The site on this target, a CSD domain-containing protein from Hyphomicrobiaceae, poses a mixed chemical problem. A short hydrophobic helix runs into a glycine-rich tail, and beside it lie strands and loops bearing charged and polar groups. An antibody Fv must cover the greasy surface while leaving those groups with partners or access to water.

Target sequence: MYGEIKKFRSDLGVGIIAAEDGRAYRFKRTEILNRRDDLEGQEVHFELGDLKVREIIVLAGSPWMAFGGVAL

Starting Fv: VH: QVQLQQSGPRLVRPSQTLSLTCAISGDSISSRLSVSSWIRQSPSRGLEWLGRTPYLSRWHNKYAVSVESRITVNPDTSRNQFTLQLNSVTPEDTALYYCARYIEQPYGGPIRMYWGQGTLVTVSS VL: QSALTQPASVSGSPGQSITISCTGTSSDVGKYKYVHWYQQHPDKAPKVLLYEVSKRASGVSSRFSGSKSGNTASLTISGLQAEDQADYHCQSTDSNYQVVFGGGTKLTVL

All structures and binding outcomes here were computational estimates, and none was measured. Binder residues are marked VH or VL and numbered sequentially along each chain. Each mutant was made from, and compared with, the best design so far, called the reference. The first reference was the starting Fv, which could not be placed reliably on the target.

## Mutant 1: VL T93S

VL T93S removed a methyl group from a CDR-L3 threonine with no assignable contacts. Predicted binding was essentially unchanged, and the mutation was dropped. The serine left the binding mode just as uncertain.

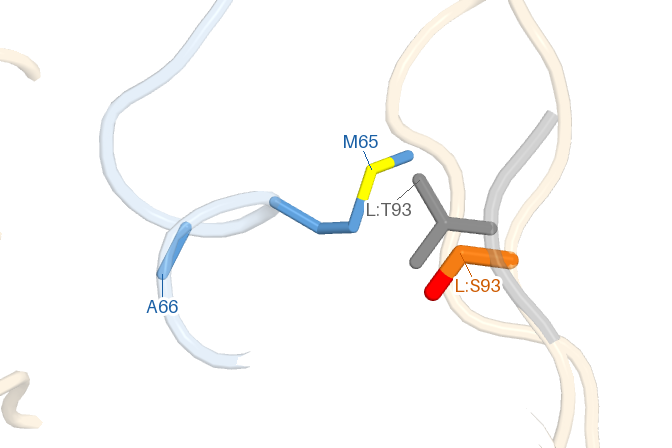
VL T93S is shown near target M65 and A66, with the old side chain gray, the new one orange and target residues blue. Only one of the repeated predictions is pictured each time, with dashes for its possible hydrogen bonds; only those that persist from model to model count as bonds in the text.

## Mutant 2: VH R58K, VL T93A, VL Y97N

VH R58K kept a positive charge in CDR-H2, while VL T93A and Y97N shrank CDR-L3 residues whose partners were unknown. The modelled interface neither improved nor deteriorated. No dependable pose emerged, and the reference stayed.

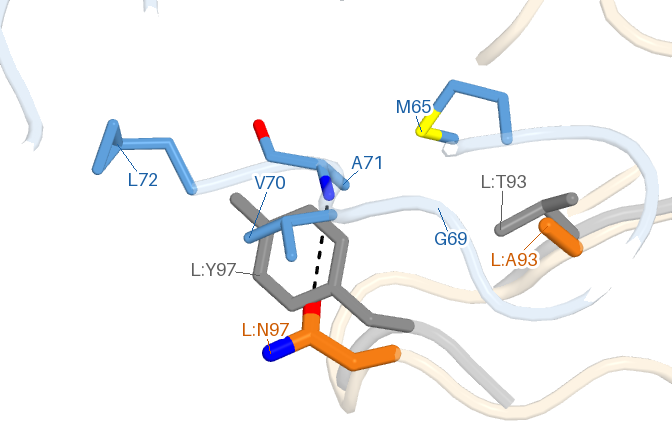
VL Y97N and T93A are shown with target M65 and G69 to L72, the old binder overlaid on the new pose.

## Mutant 3: VL Y34Q, VL Y97P

Tyrosines without defined contacts gave way to glutamine in CDR-L1 and proline in CDR-L3. Predicted affinity held level, and neither mutation was kept. With the Fv still unplaced, this said little about the value of either ring.

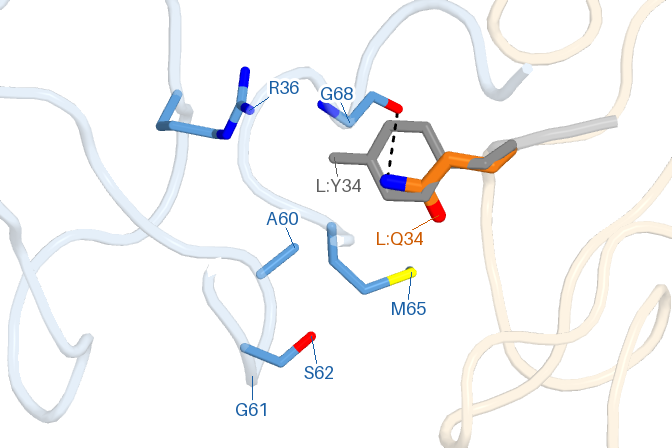
VL Y34Q is shown with target R36, A60, G61, S62, M65 and G68.

## Mutant 4: VH S57T, VL Y97S

VH S57T added a methyl in CDR-H2, and VL Y97S cut the tyrosine down to a small alcohol. Neither old residue had a known partner. The complex was predicted to be about as stable as before, its geometry remained unresolved, and the pair was discarded.

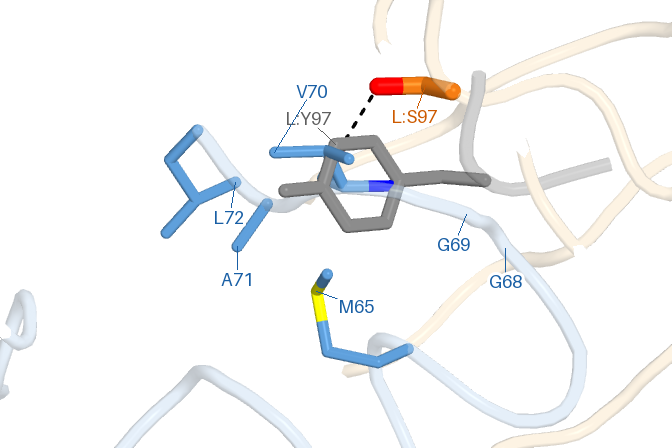
VL Y97S is shown beside target M65 and G68 to L72.

## Mutant 5: VH V35G, VL T93S, VL Y97G

These mutations stripped bulk from CDR-H1 and CDR-L3, again at positions with undefined contacts. They made no appreciable difference to predicted binding and were not retained. Smaller side chains had not settled the pose.

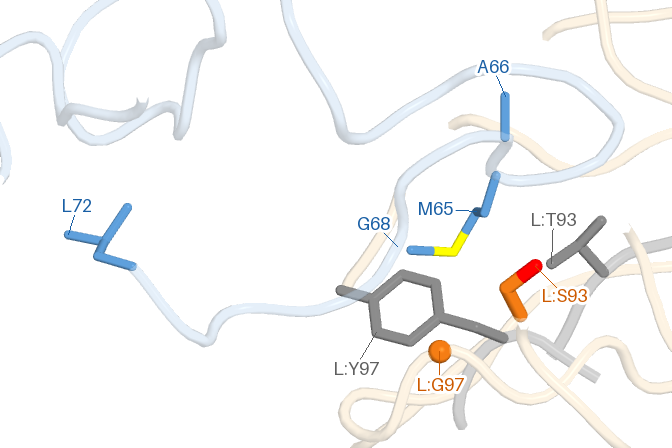
VL T93S and Y97G are shown with target M65, A66, G68 and L72.

## Mutant 6: VH P54F

VH P54F replaced a CDR-H2 proline, its contacts unknown, with an aromatic residue. The modelled interface improved, and this became the reference. The Fv now adopted a credible pose, with VH F54 against target W64 and V70. The ring probably supplied a hydrophobic anchor, although releasing proline's backbone constraint may also have helped.

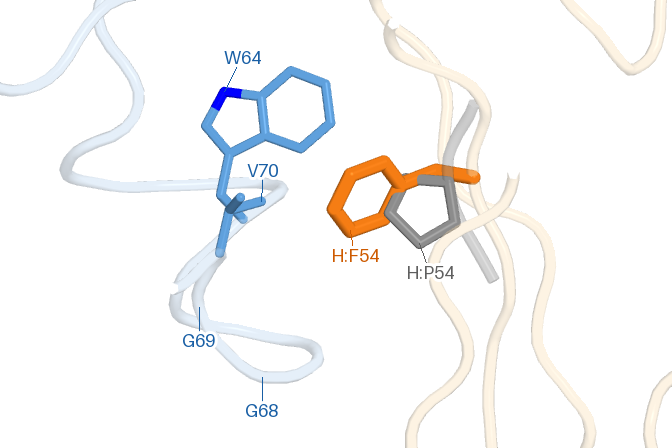
VH P54F is shown with target W64, G68, G69 and V70.

## Mutant 7: VH S34D

VH S34 in CDR-H1, which grazed target W64, became aspartate. The mutant was predicted to bind more weakly and was rejected. It no longer had a reliable pose, possibly because a carboxylate is costly to desolvate beside a hydrophobic helix.

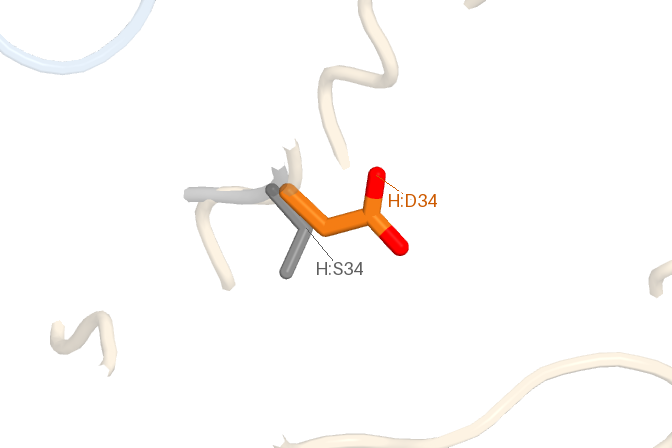
VH S34D is shown with no target residue close enough to draw.

## Mutant 8: VH V35I, VH Y107R

VH V35I enlarged a CDR-H1 valine resting on target P63, W64 and F67. VH Y107R replaced a CDR-H3 tyrosine lying against target I32 and L33. Predicted binding stayed about the same, so the reference stood. Isoleucine kept the valine's partners, while arginine lost the ring's packing but preserved a backbone-to-backbone hydrogen bond with target L33, which needs no particular side chain.

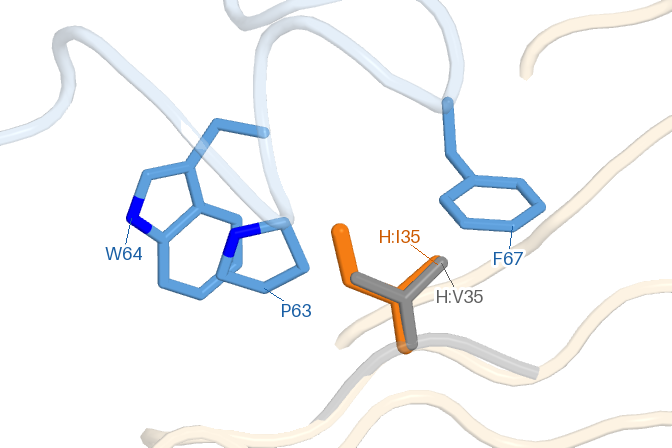
VH V35I is shown against target P63, W64 and F67.

## Mutant 9: VH R32K, VH Y102F

VH R32K changed a CDR-H1 arginine that formed salt bridges with target E47 and E55, touched I57, and hydrogen-bonded to H45 and the E55 backbone. VH Y102F changed a CDR-H3 tyrosine that hydrogen-bonded to target S62 and contacted P63 and F67.

Together they were predicted to stabilize the complex, and both were carried forward. Lysine retained the salt bridges and the target I57 contact, phenylalanine retained target F67, and VH L33 gained target N34. The lost hydrogen bonds may scarcely have repaid their desolvation cost, but neither mutation could be credited separately.

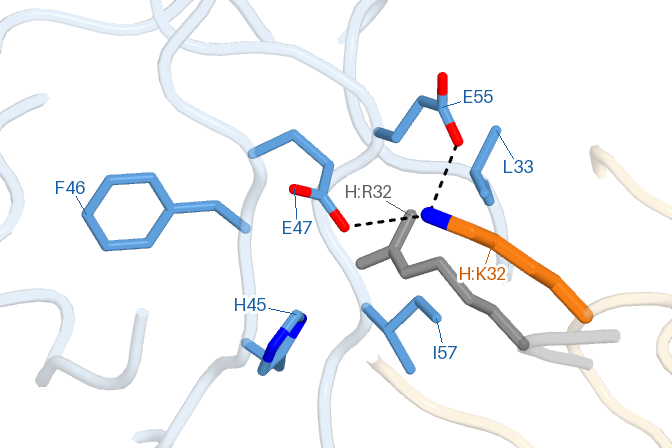
VH R32K is shown with target L33, H45, F46, E47, E55 and I57.

## Mutant 10: VH S57K, VL Y97R

Long cationic side chains replaced VH S57, which hydrogen-bonded to target H45, and VL Y97, which covered target V70 and A71. The modelled interface deteriorated sharply, and the pair was rejected. No trustworthy pose remained. Crowding at the serine's position or charge against the nonpolar tail could have been responsible.

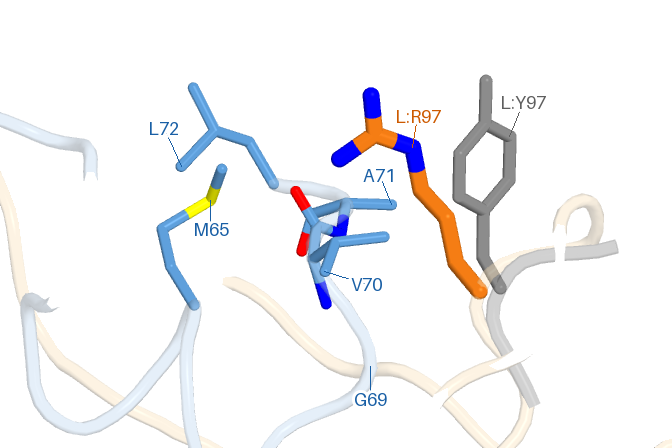
VL Y97R is shown with target M65 and G69 to L72, the mutant overlaid on the earlier pose.

## Mutant 11: VH I103T, VL T93V

VH I103T altered a CDR-H3 residue that brushed target P63, and VL T93V altered one that leaned on target V70. Weaker binding was predicted, and the reference was kept. The new threonine had no persistent partner, and the valine met target A66. Despite added packing elsewhere, hydrogen bonds from VH R52 and VL Y34 to the backbone of target G68 and G61, respectively, disappeared, which may explain the decline.

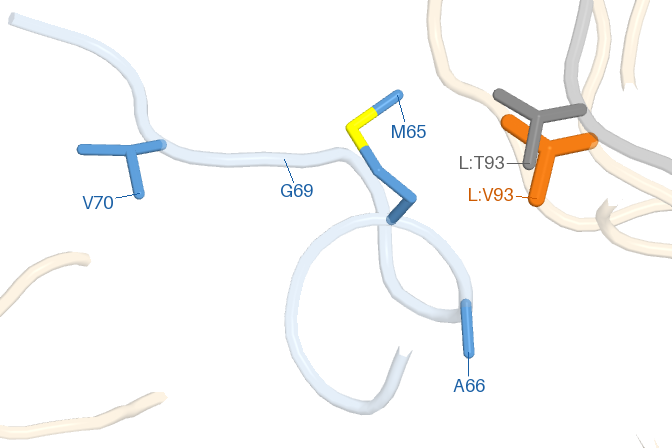
VL T93V is shown with target M65, A66, G69 and V70.

## Mutant 12: VH I103T, VH G108S, VL T93V

The same pair was combined with VH G108S, at a CDR-H3 glycine in marginal contact with target R35. This set was predicted to destabilize the complex and was dropped. Serine hydrogen-bonded to the target R35 backbone, and valine contacted target M65 and A66. The new bond apparently could not offset the accompanying mutations.

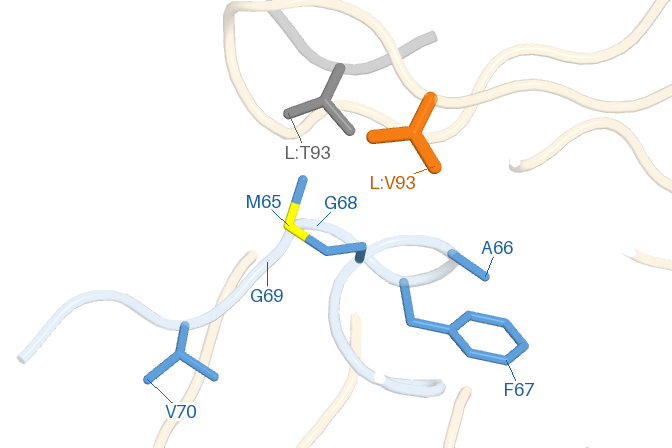
VL T93V is shown alongside target M65 to V70.

## Mutant 13: VH H60W, VH F102W, VH P106M

Larger residues replaced VH H60 in CDR-H2, which skimmed target Y2 and L72, VH F102, seated on target F67, and VH P106, at the edge of target L33. The modelled interface deteriorated, so none was kept.

VH W60 packed against and hydrogen-bonded to target Y2, VH W102 added target S62 and P63, and VH M106 stayed peripheral. However, VH R52 lost its bond to the target G68 backbone and VH E104 lost target N34, suggesting that the extra bulk displaced more useful contacts.

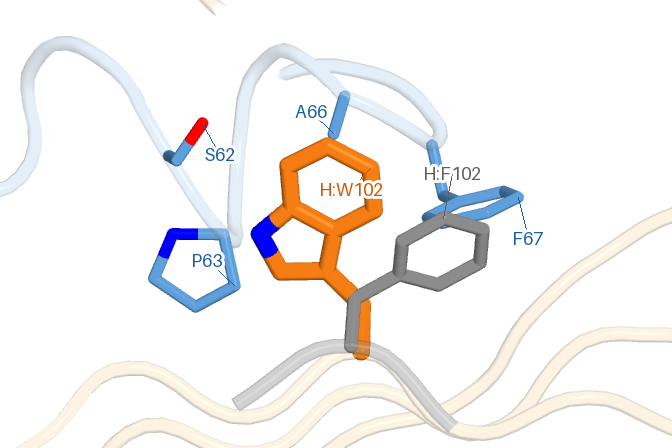
VH F102W is shown with target S62, P63, A66 and F67.

## Mutant 14: VH G108Q, VL Y34R, VL Y97P

VH G108Q changed the glycine near target R35. VL Y34R removed a ring that covered target M65, A66 and V70 and hydrogen-bonded to the G61 backbone, while VL Y97P removed the ring over target V70 and A71. The mutant was predicted to bind more weakly and was set aside. Glutamine found no lasting partner, arginine kept only target M65, and proline touched target G68. Lost aromatic coverage was a likely cause.

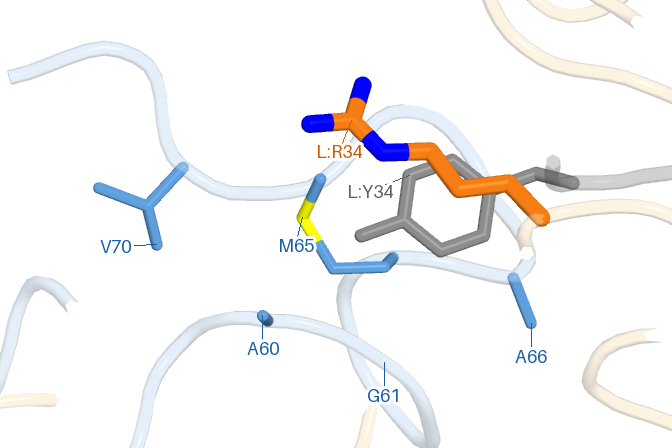
VL Y34R is shown with target A60, G61, M65, A66 and V70.

## Mutant 15: VH S31R, VH M113A, VL V29I

These mutations fell in CDR-H1, CDR-H3 and CDR-L1, respectively, at residues without sustained target contact. Tighter binding was predicted, and the mutant became the reference. The new residues did not engage the target either, and VH Y107 lost its packing against target L33. The contacts did not explain the gain, though an effect on loop shape was possible.

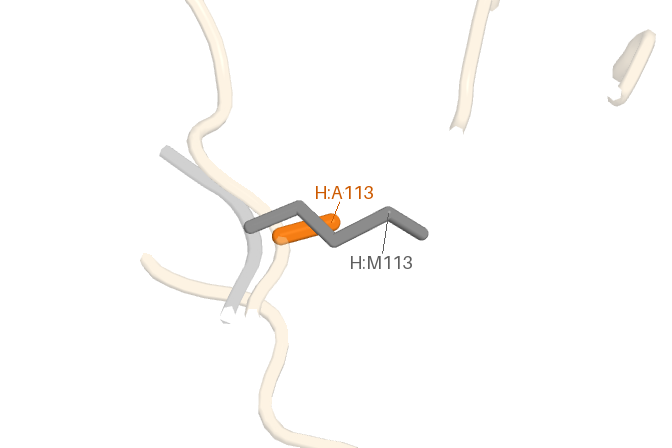
VH M113A is shown with no target residue within drawing distance.

## Mutant 16: VL T93V

VL T93V, now alone, exchanged a hydroxyl for a methyl beside target G69 and V70. It was predicted to destabilize the complex, and threonine was retained. Valine touched the same residues, so the contacts offered no explanation. Because the side chains are similar in shape, the hydroxyl probably mattered in this pose, perhaps through solvation or loop support. The earlier neutral result with alanine had come before any pose was established.

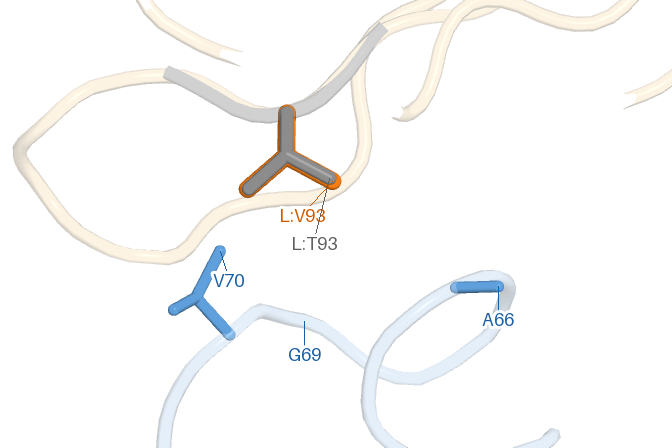
VL T93V is shown next to target A66, G69 and V70.

## Mutant 17: VH L56H

Histidine replaced the CDR-H2 leucine nestled against target H45 and W64. The mutant was predicted to bind far more weakly and was rejected.

The pose shifted, and VH H56 left target W64, hydrogen-bonding to H45 and E55 and touching F46 and I57. VH F54 lost target L72, while VH R52 and VL Y34 lost their bonds to the backbone of target A71 and G61. The polar ring seemed to draw the Fv away from a better hydrophobic fit.

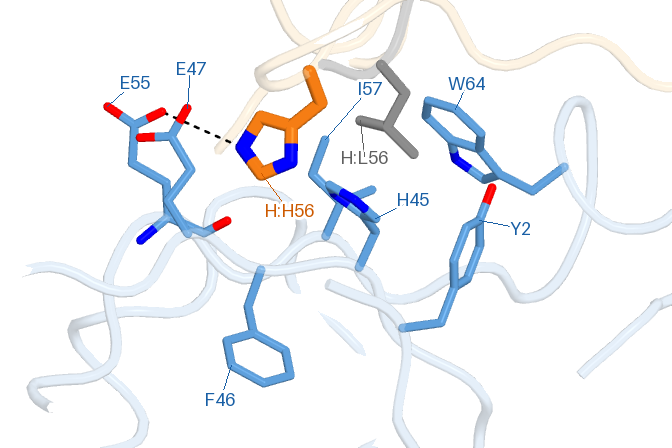
VH L56H is shown with target Y2, H45, F46, E47, E55, I57 and W64.

## Mutant 18: VH S57N, VH G108S, VL H36L

VH S57N lengthened a serine now hydrogen-bonded to target E47, and VH G108S again changed the glycine near target R35. VL H36L replaced a CDR-L1 histidine that contacted target A66 and F67 and bonded to the A66 backbone. The modelled interface deteriorated severely, leaving the reference in place.

Asparagine only grazed target Y2 and H45, leucine kept just the packing against target A66, and VH S108 bonded to the target R35 backbone. The lost hydrogen bonds, including that from VH R52 to target A71, plausibly contributed, though no single mutation could be blamed.

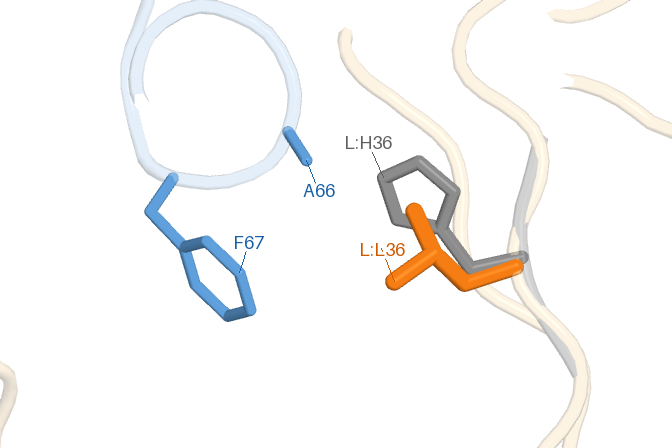
VL H36L is shown with target A66 and F67, the old binder overlaid on the new pose.

## What the predictions favored

Mutant 15 was the best design, carrying VH S31R, R32K, P54F, Y102F and M113A with VL V29I. It was predicted to bind far more tightly than the starting Fv, and its interface was modelled with moderate confidence.

Final Fv: VH: QVQLQQSGPRLVRPSQTLSLTCAISGDSISRKLSVSSWIRQSPSRGLEWLGRTFYLSRWHNKYAVSVESRITVNPDTSRNQFTLQLNSVTPEDTALYYCARFIEQPYGGPIRAYWGQGTLVTVSS VL: QSALTQPASVSGSPGQSITISCTGTSSDIGKYKYVHWYQQHPDKAPKVLLYEVSKRASGVSSRFSGSKSGNTASLTISGLQAEDQADYHCQSTDSNYQVVFGGGTKLTVL

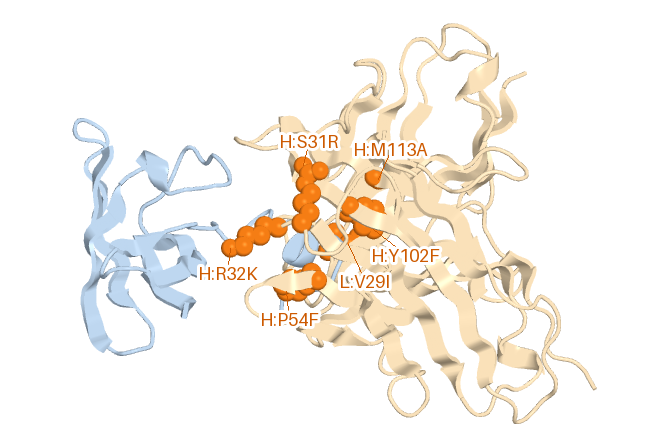
The final complex is shown with the target pale blue, the binder pale orange and side chains differing from the start as orange spheres.

The predictions favored hydrophobic coverage of the target's helix and tail. VH V35, F54 and L56 surrounded target W64, with VH P54F the only gain traced to a single mutation. VH F102, VH I111 and VL Y51 met target F67, and VL Y32, Y34 and Y97 covered target V70.

Around this core, the favored design offered polar partners to the target backbone: VH R52 for target G68 and A71, VL Y34 for target G61, and VL H36 for target A66. Complementary charges paired VH K32 with target E55 and VH E104 with target R36, while small hydroxyl residues fitted at VH 57 and VL 93.

The predictions disfavored aspartate at VH 34, histidine at VH 56 and valine at VL 93. Less certainly, since the mutations came in groups, they argued against enlarging VH S57 or F102 and against replacing VL Y34, H36 or Y97. New contacts tended not to pay when existing bonds to the target backbone were lost with them.